# Reshaping a minibinder for an HTH ArsR-type protein

The binder covers a long, mostly helical surface of an HTH ArsR-type domain-containing protein. This surface runs from a patch of nonpolar and charged side chains, along a stretch rich in leucines and aromatic rings, to a lysine-rich end.

Target sequence: MVKFHDAALDRTFSALADPTRRALLARLENGEDMSVSDLARPLPMSLPAVMKHLDVLADAGLIERHKSGRTVSCRINAAPMEDAMKWLIHYQRFWEQSLERLAKFLERKKAEKGK

Starting minibinder, 94 residues in four helices: GGEEDEEEIKLIDKILEIVDIAKDPKKLEKVAEKAETEEESEELIQKISKNLDAGVKIAKEAGEPQADDFEAALNILKFFAAVLIKFVRIKKNQ

A model of the two together, with the target as the first chain:
Amino acid sequence: MVKFHDAALDRTFSALADPTRRALLARLENGEDMSVSDLARPLPMSLPAVMKHLDVLADAGLIERHKSGRTVSCRINAAPMEDAMKWLIHYQRFWEQSLERLAKFLERKKAEKGK
Amino acid sequence: GGEEDEEEIKLIDKILEIVDIAKDPKKLEKVAEKAETEEESEELIQKISKNLDAGVKIAKEAGEPQADDFEAALNILKFFAAVLIKFVRIKKNQ
């Protein structure tokens, strides 16, 4: 089996593992373009630091950037998120089993209290 | 007894409701599709995370041997749920 798309998936998971990058994506989730300056304005970090985060997101394909004159705008691209979800769902049975055991534990604890 | 037991039972009931929704991607997708705003989507993500963490906390405090296994599974599920909810919202806005 050829797994040449594994490098793209690695970039997607690495990009999503950072809380700053997740916050940047959240601001783009409405589907509207936002300038790099607008994205950076509320964050407690330098513009160059924000741009490094945006580079990681762009390398993962999670955003697209467009330059118009002096303005660089970003737009979210959901396709790598879909790929990440498709990979994670292969493990659905594992978390279902653990959660079923948690639910049974909680039901027992509730029964002990409800008398 | 009394008020403390009733509040713990209510907490457990909330956790069980969330576990039922979050463990099944199809149920989670249906619930996520009902969110009308970014705020509602974020509220759902936080509601799931907080209730699942509460379930692990109850298990850890009770000395449940499987508590670490629950925590590991819940960390994966919380990440999956957050990504799914965001993906559903992005698709609705495109």

All structures and outcomes described here are computed predictions, and none was measured in an experiment. Each candidate is made from, and compared with, the best design so far, called the parent.

## F80W and I90F

What happens when F80W and I90F enlarge two side chains on binder helix 4? The modelled interaction gets weaker, and the parent stays. Binder W80 keeps target L88 and W95 but loses M85 and I89, while binder F90 keeps target E29, I76 and A78 but loses M81. The bigger rings may fit less well, though neither change is tested alone.

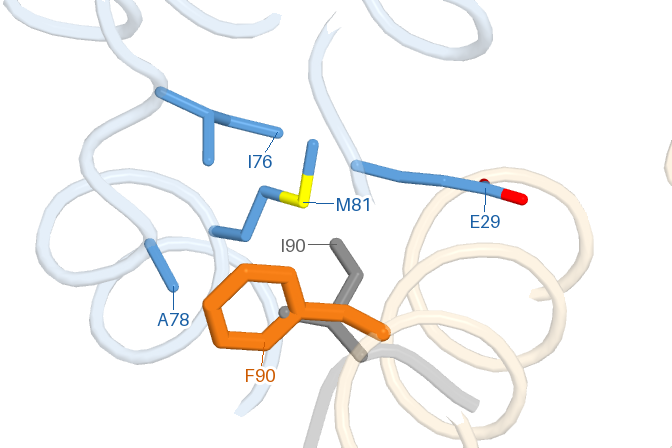
I90F beside target E29, I76, A78 and M81, with the old side chain gray, the new one orange and target residues blue. The close-ups each come from a single predicted structure, whose polar contacts are dashed; the text counts only contacts that most of the models share.

## K86M

How does K86M, which removes a charge from helix 4, affect the design? It is predicted to improve binding greatly, and this candidate becomes the parent. The lysine forms a salt bridge with target E29, whereas methionine rests against target L25 and M81. Covering these nonpolar residues with a flexible, uncharged chain is probably worth more than the ion pair.

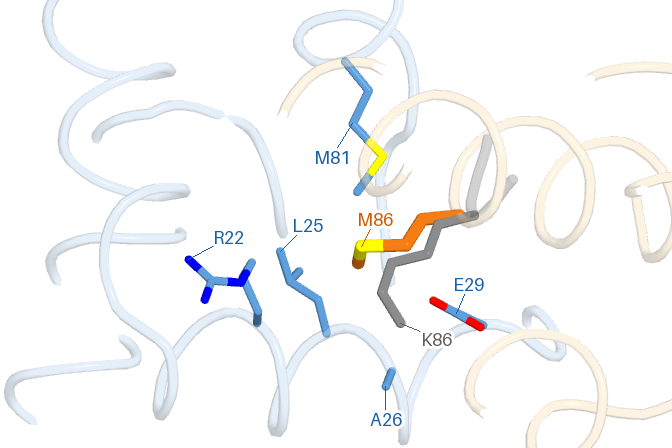
K86M with target R22, L25, A26, E29 and M81.

## E38H

What does E38H do on helix 3? The candidate outperforms the parent in silico, so the change is carried forward. Glutamate touches only target A26, while histidine also reaches R22 and A23. Target R22 additionally gains a salt bridge with binder E42 and a contact with binder I45, suggesting that helix 3 settles more fully against this patch.

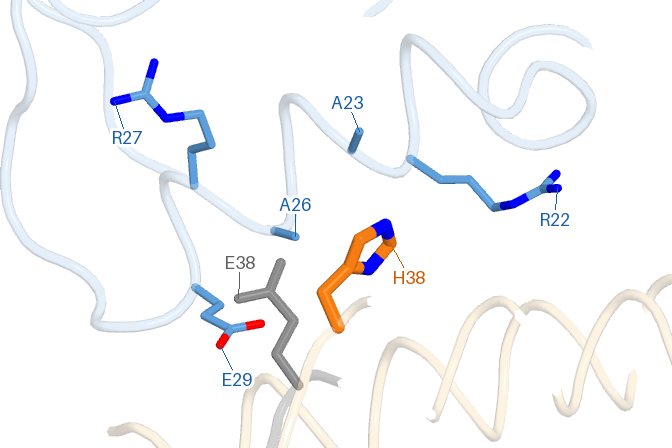
E38H with target R22, A23, A26, R27 and E29.

## A73G

Does it matter that A73G takes a methyl group from helix 4? Predicted binding is about the same, and the parent keeps alanine. Alanine lies against target F94 and W95, which glycine only grazes. New contacts elsewhere, including a salt bridge from binder E64 to target R108, may offset the loss.

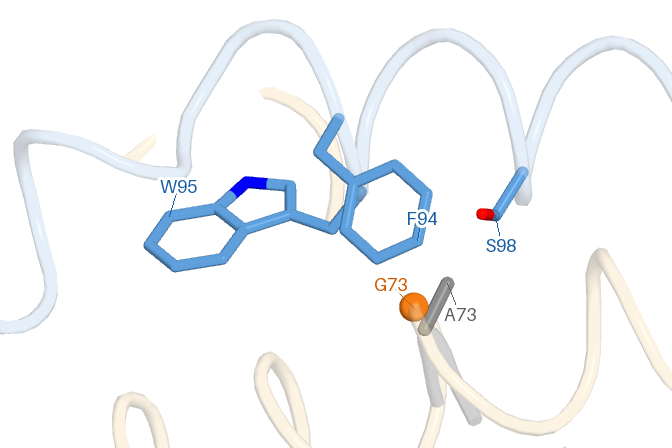
A73G with target F94, W95 and S98.

## I76L and M86Y

How do I76L and M86Y fare together on helix 4? They are predicted to impair binding and are dropped. Binder L76 keeps target F94 and gains V2, but gives up Y91 and W95. In the parent, binder M86 touches target L16, R22, L25 and M81, of which tyrosine retains only R22. Either loss of nonpolar packing could account for the outcome.

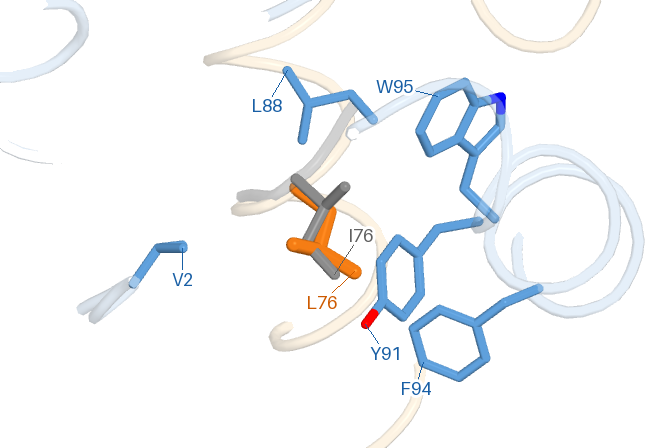
I76L with target V2, L88, Y91, F94 and W95.

## D13H

What follows when D13H removes a negative charge from helix 1? The modelled interaction holds steady, and the parent is retained. Aspartate forms a salt bridge with target K110, which histidine hardly reaches. That pair seems to contribute little, as is common when water competes for the charges.

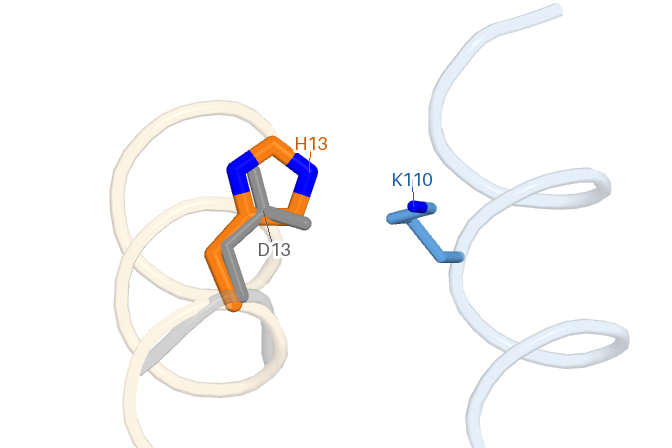
D13H with target K110.

## P25A

How does the design respond to P25A on helix 2? It underperforms in silico, so proline stays. The proline ring sits against target I89 and Q92, whereas alanine makes only a backbone hydrogen bond to Q92. Binder H38 and E42 also lose their contacts with target R22, so the rigid proline may help position neighbouring parts of the binder.

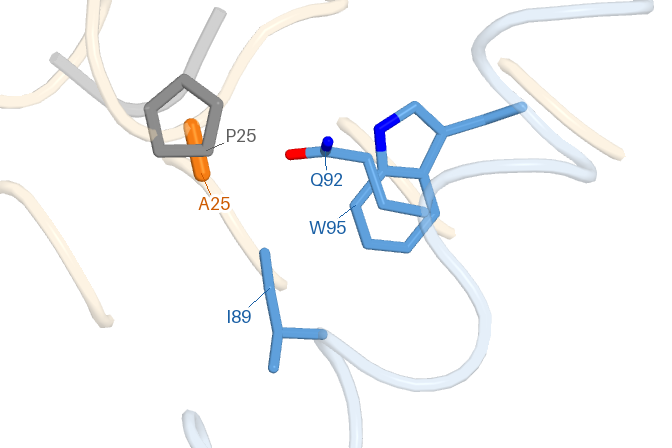
P25A with target I89, Q92 and W95.

## I90W

What comes of I90W, a large ring near the end of helix 4? Predicted binding hardly moves, and the change is not kept. Like phenylalanine earlier, tryptophan touches target E29, I76 and A78 but misses M81. Bulk appears tolerable here, which hints, without proving it, that F80W causes the first candidate's setback.

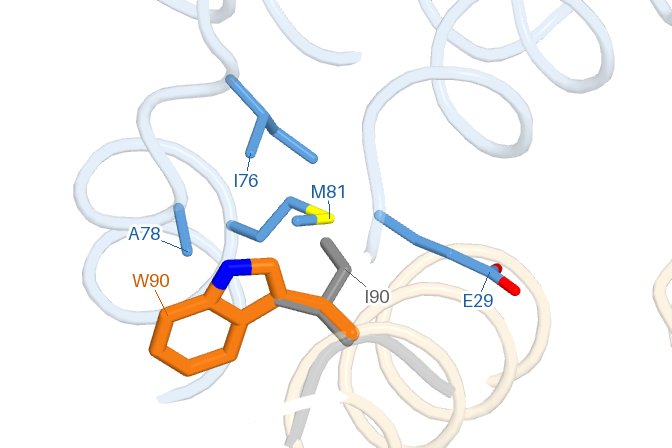
I90W with target E29, I76, A78 and M81.

## G55Y

What if G55Y adds an aromatic side chain to helix 3? The modelled interaction gets much weaker, and glycine remains. Glycine just brushes target L102. Tyrosine contacts target L99, L102 and L106 and hydrogen-bonds to the backbone of L99 and A103. However, binder I15, I45 and A59 lose target L106, R22 and F105, respectively. The ring probably acts as a wedge, gaining contacts at the expense of the wider fit.

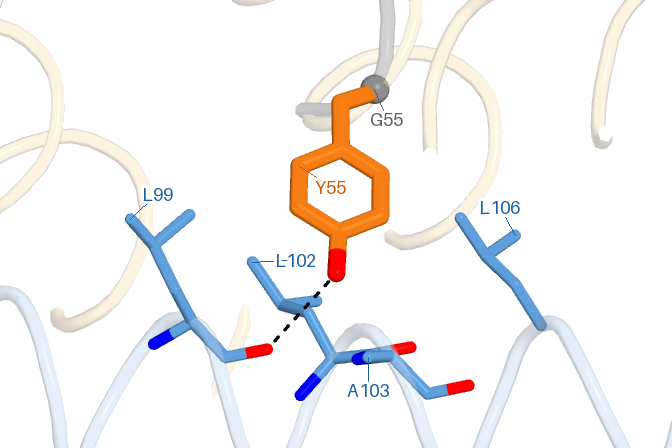
G55Y with target L99, L102, A103 and L106.

## L74A and A82I

What results from shrinking one helix 4 residue with L74A and enlarging another with A82I? The modelled interaction gets stronger, and both changes enter the parent. Binder A74 largely lets go of target L99, which binder A73 now touches. Binder I82 reaches target L16, where alanine has no stable contact, and binder A72 gains target F94. The helix may seat better, but the credit cannot be divided between the changes.

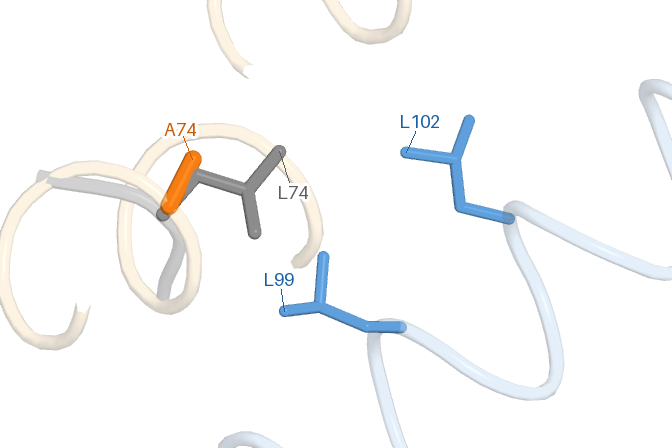
L74A with target L99 and L102.

## A72S

Does the hydroxyl that A72S adds to helix 4 make a difference? The candidate is level with the parent in silico and is set aside. Alanine and serine both touch target F94, so either small side chain seems adequate.

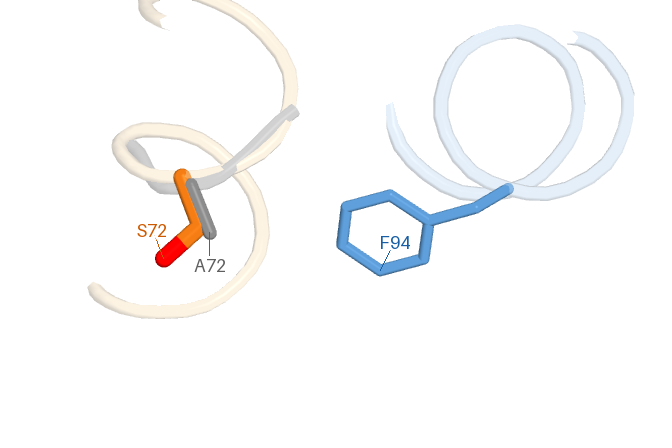
A72S with target F94.

## L84P

What is the effect of L84P within helix 4? It is predicted to impair binding, and leucine is retained. Proline keeps leucine's contact with target M85 and adds L88, but binder A72 and A73 both lose target F94. Proline cannot donate a helical backbone hydrogen bond, so it may distort the helix and disturb packing several turns away.

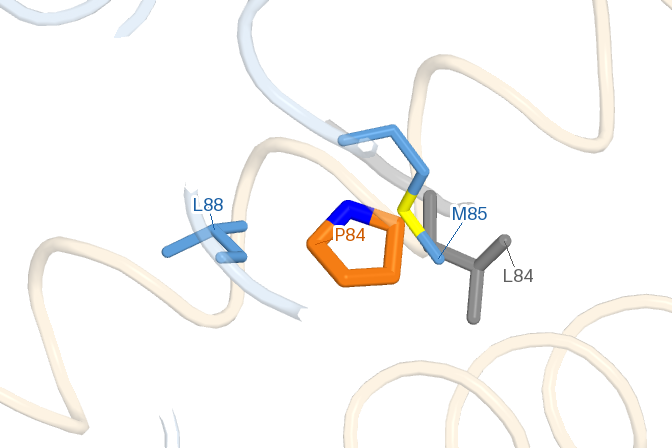
L84P with target M85 and L88.

## I12H

How does I12H, a polar ring on helix 1, compare? Binding is expected to be much the same, so the parent stands. Histidine preserves isoleucine's contacts with target L106 and K110 and loses K109, apparently at little cost.

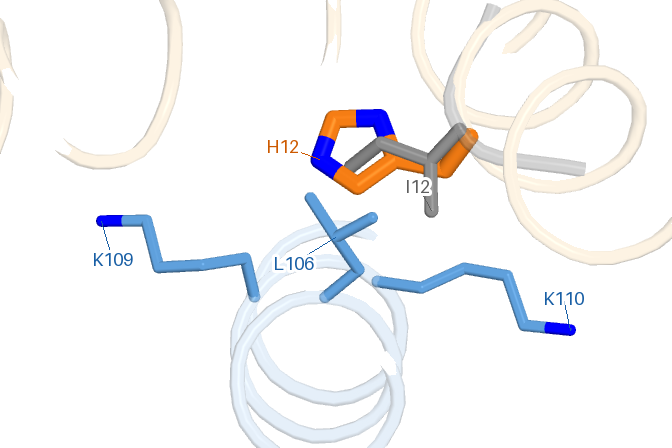
I12H with target L106, K109 and K110.

## V19I and L77F

What do V19I on helix 1 and L77F on helix 4 do together? They leave the modelled interaction essentially unchanged, and neither is kept. Binder V19 only skims target L99, while isoleucine meets L99, L102 and A103. Binder position 77 lies against target W95 with either side chain. The contacts do not explain why the extra packing brings no gain.

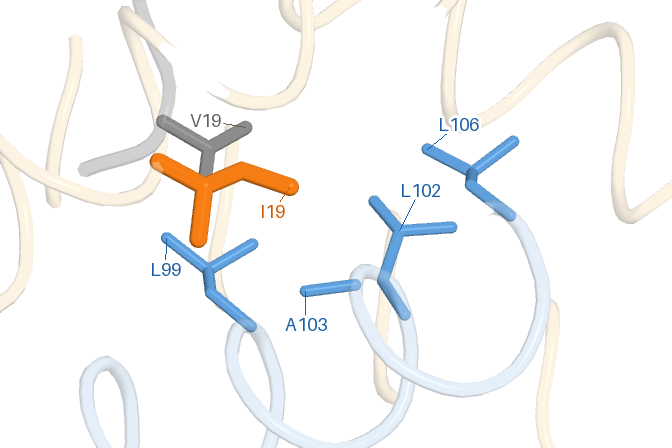
V19I with target L99, L102, A103 and L106.

## F79D

What happens when F79D swaps a helix 4 ring for an acid? The candidate roughly matches the parent in silico and does not replace it. Both side chains touch target F13. A charge beside a nonpolar ring is often costly, so this position may be partly open to water.

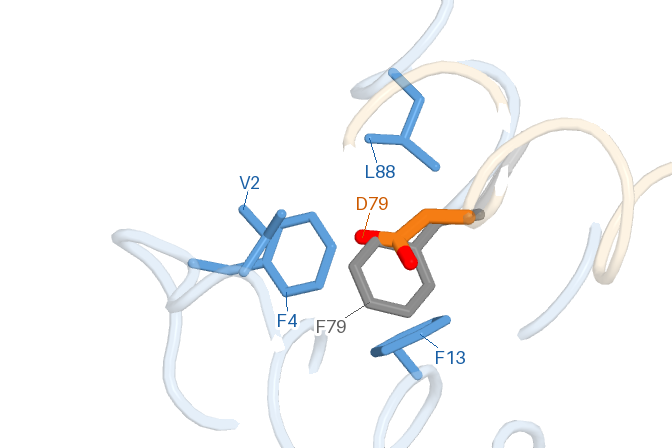
F79D with target V2, F4, F13 and L88.

## E8W and I82Q

How does E8W on helix 1 combine with I82Q on helix 4? The pair underperforms in silico and is discarded. Binder W8 still touches target K113 but cannot form glutamate's salt bridge. Binder Q82 trades isoleucine's packing against target L16 for glancing contact with L16, A17 and R22. Either loss, or both, may be responsible.

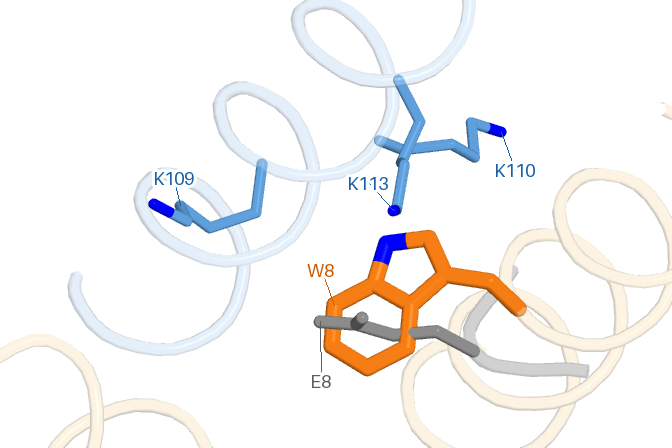
E8W with target K109, K110 and K113.

## F87S

What does F87S, which removes a ring from helix 4, do to the design? Predicted binding stays about level, and the parent remains. Phenylalanine covers target A78, M81, E82 and M85, whereas serine scarcely reaches M81. The contacts offer no clear reason why this loss is tolerated.

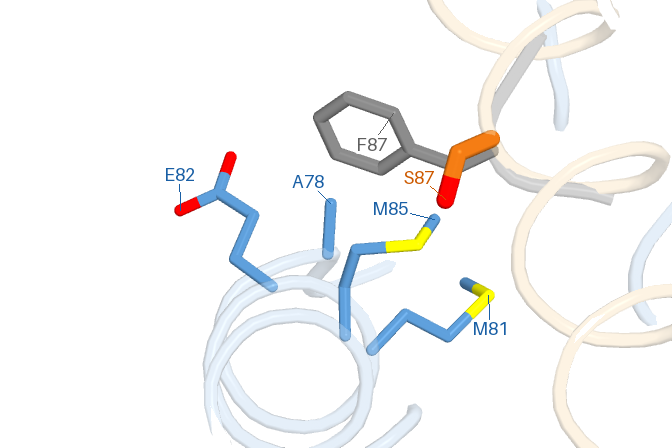
F87S with target A78, M81, E82 and M85.

## K86M, E38H, L74A and A82I together

The best design carries these four changes and far outperforms the starting design in silico.

Final sequence: GGEEDEEEIKLIDKILEIVDIAKDPKKLEKVAEKAETHEESEELIQKISKNLDAGVKIAKEAGEPQADDFEAAANILKFFAIVLIMFVRIKKNQ

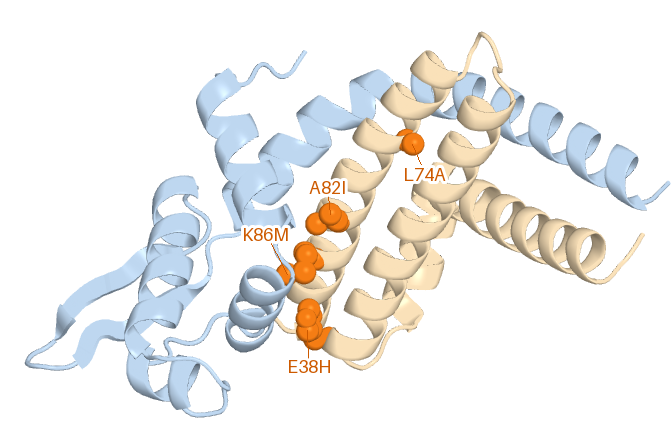
The final complex, with the target pale blue, the binder pale orange and the side chains that differ from the start as orange spheres.

## What this target wants from a binder

The predictions favor an unbroken helix 4 with a well-fitted nonpolar face. The clearest preference is for methionine over lysine at binder position 86, beside target L25 and M81. Paired changes give less direct support for binder I82 against target L16, together with a small A74; for binder I76 against target Y91, F94 and W95; and for binder F80 against target M85, L88, I89 and W95.

Elsewhere, they favor histidine over glutamate at binder position 38, facing target R22, A23 and A26. They also favor binder P25 against target I89 and Q92, and binder G55 where target L102 passes close.

The changes to avoid are a bulky ring at binder position 55, proline at 84 and alanine at 25, and more tentatively tryptophan at 80, tyrosine at 86 and glutamine at 82. Binder positions 12, 13, 19, 72, 73, 77, 79, 87 and 90 each tolerate a substitution without predicted gain. Across this surface, the fit of a side chain appears to matter more than how many residues it touches.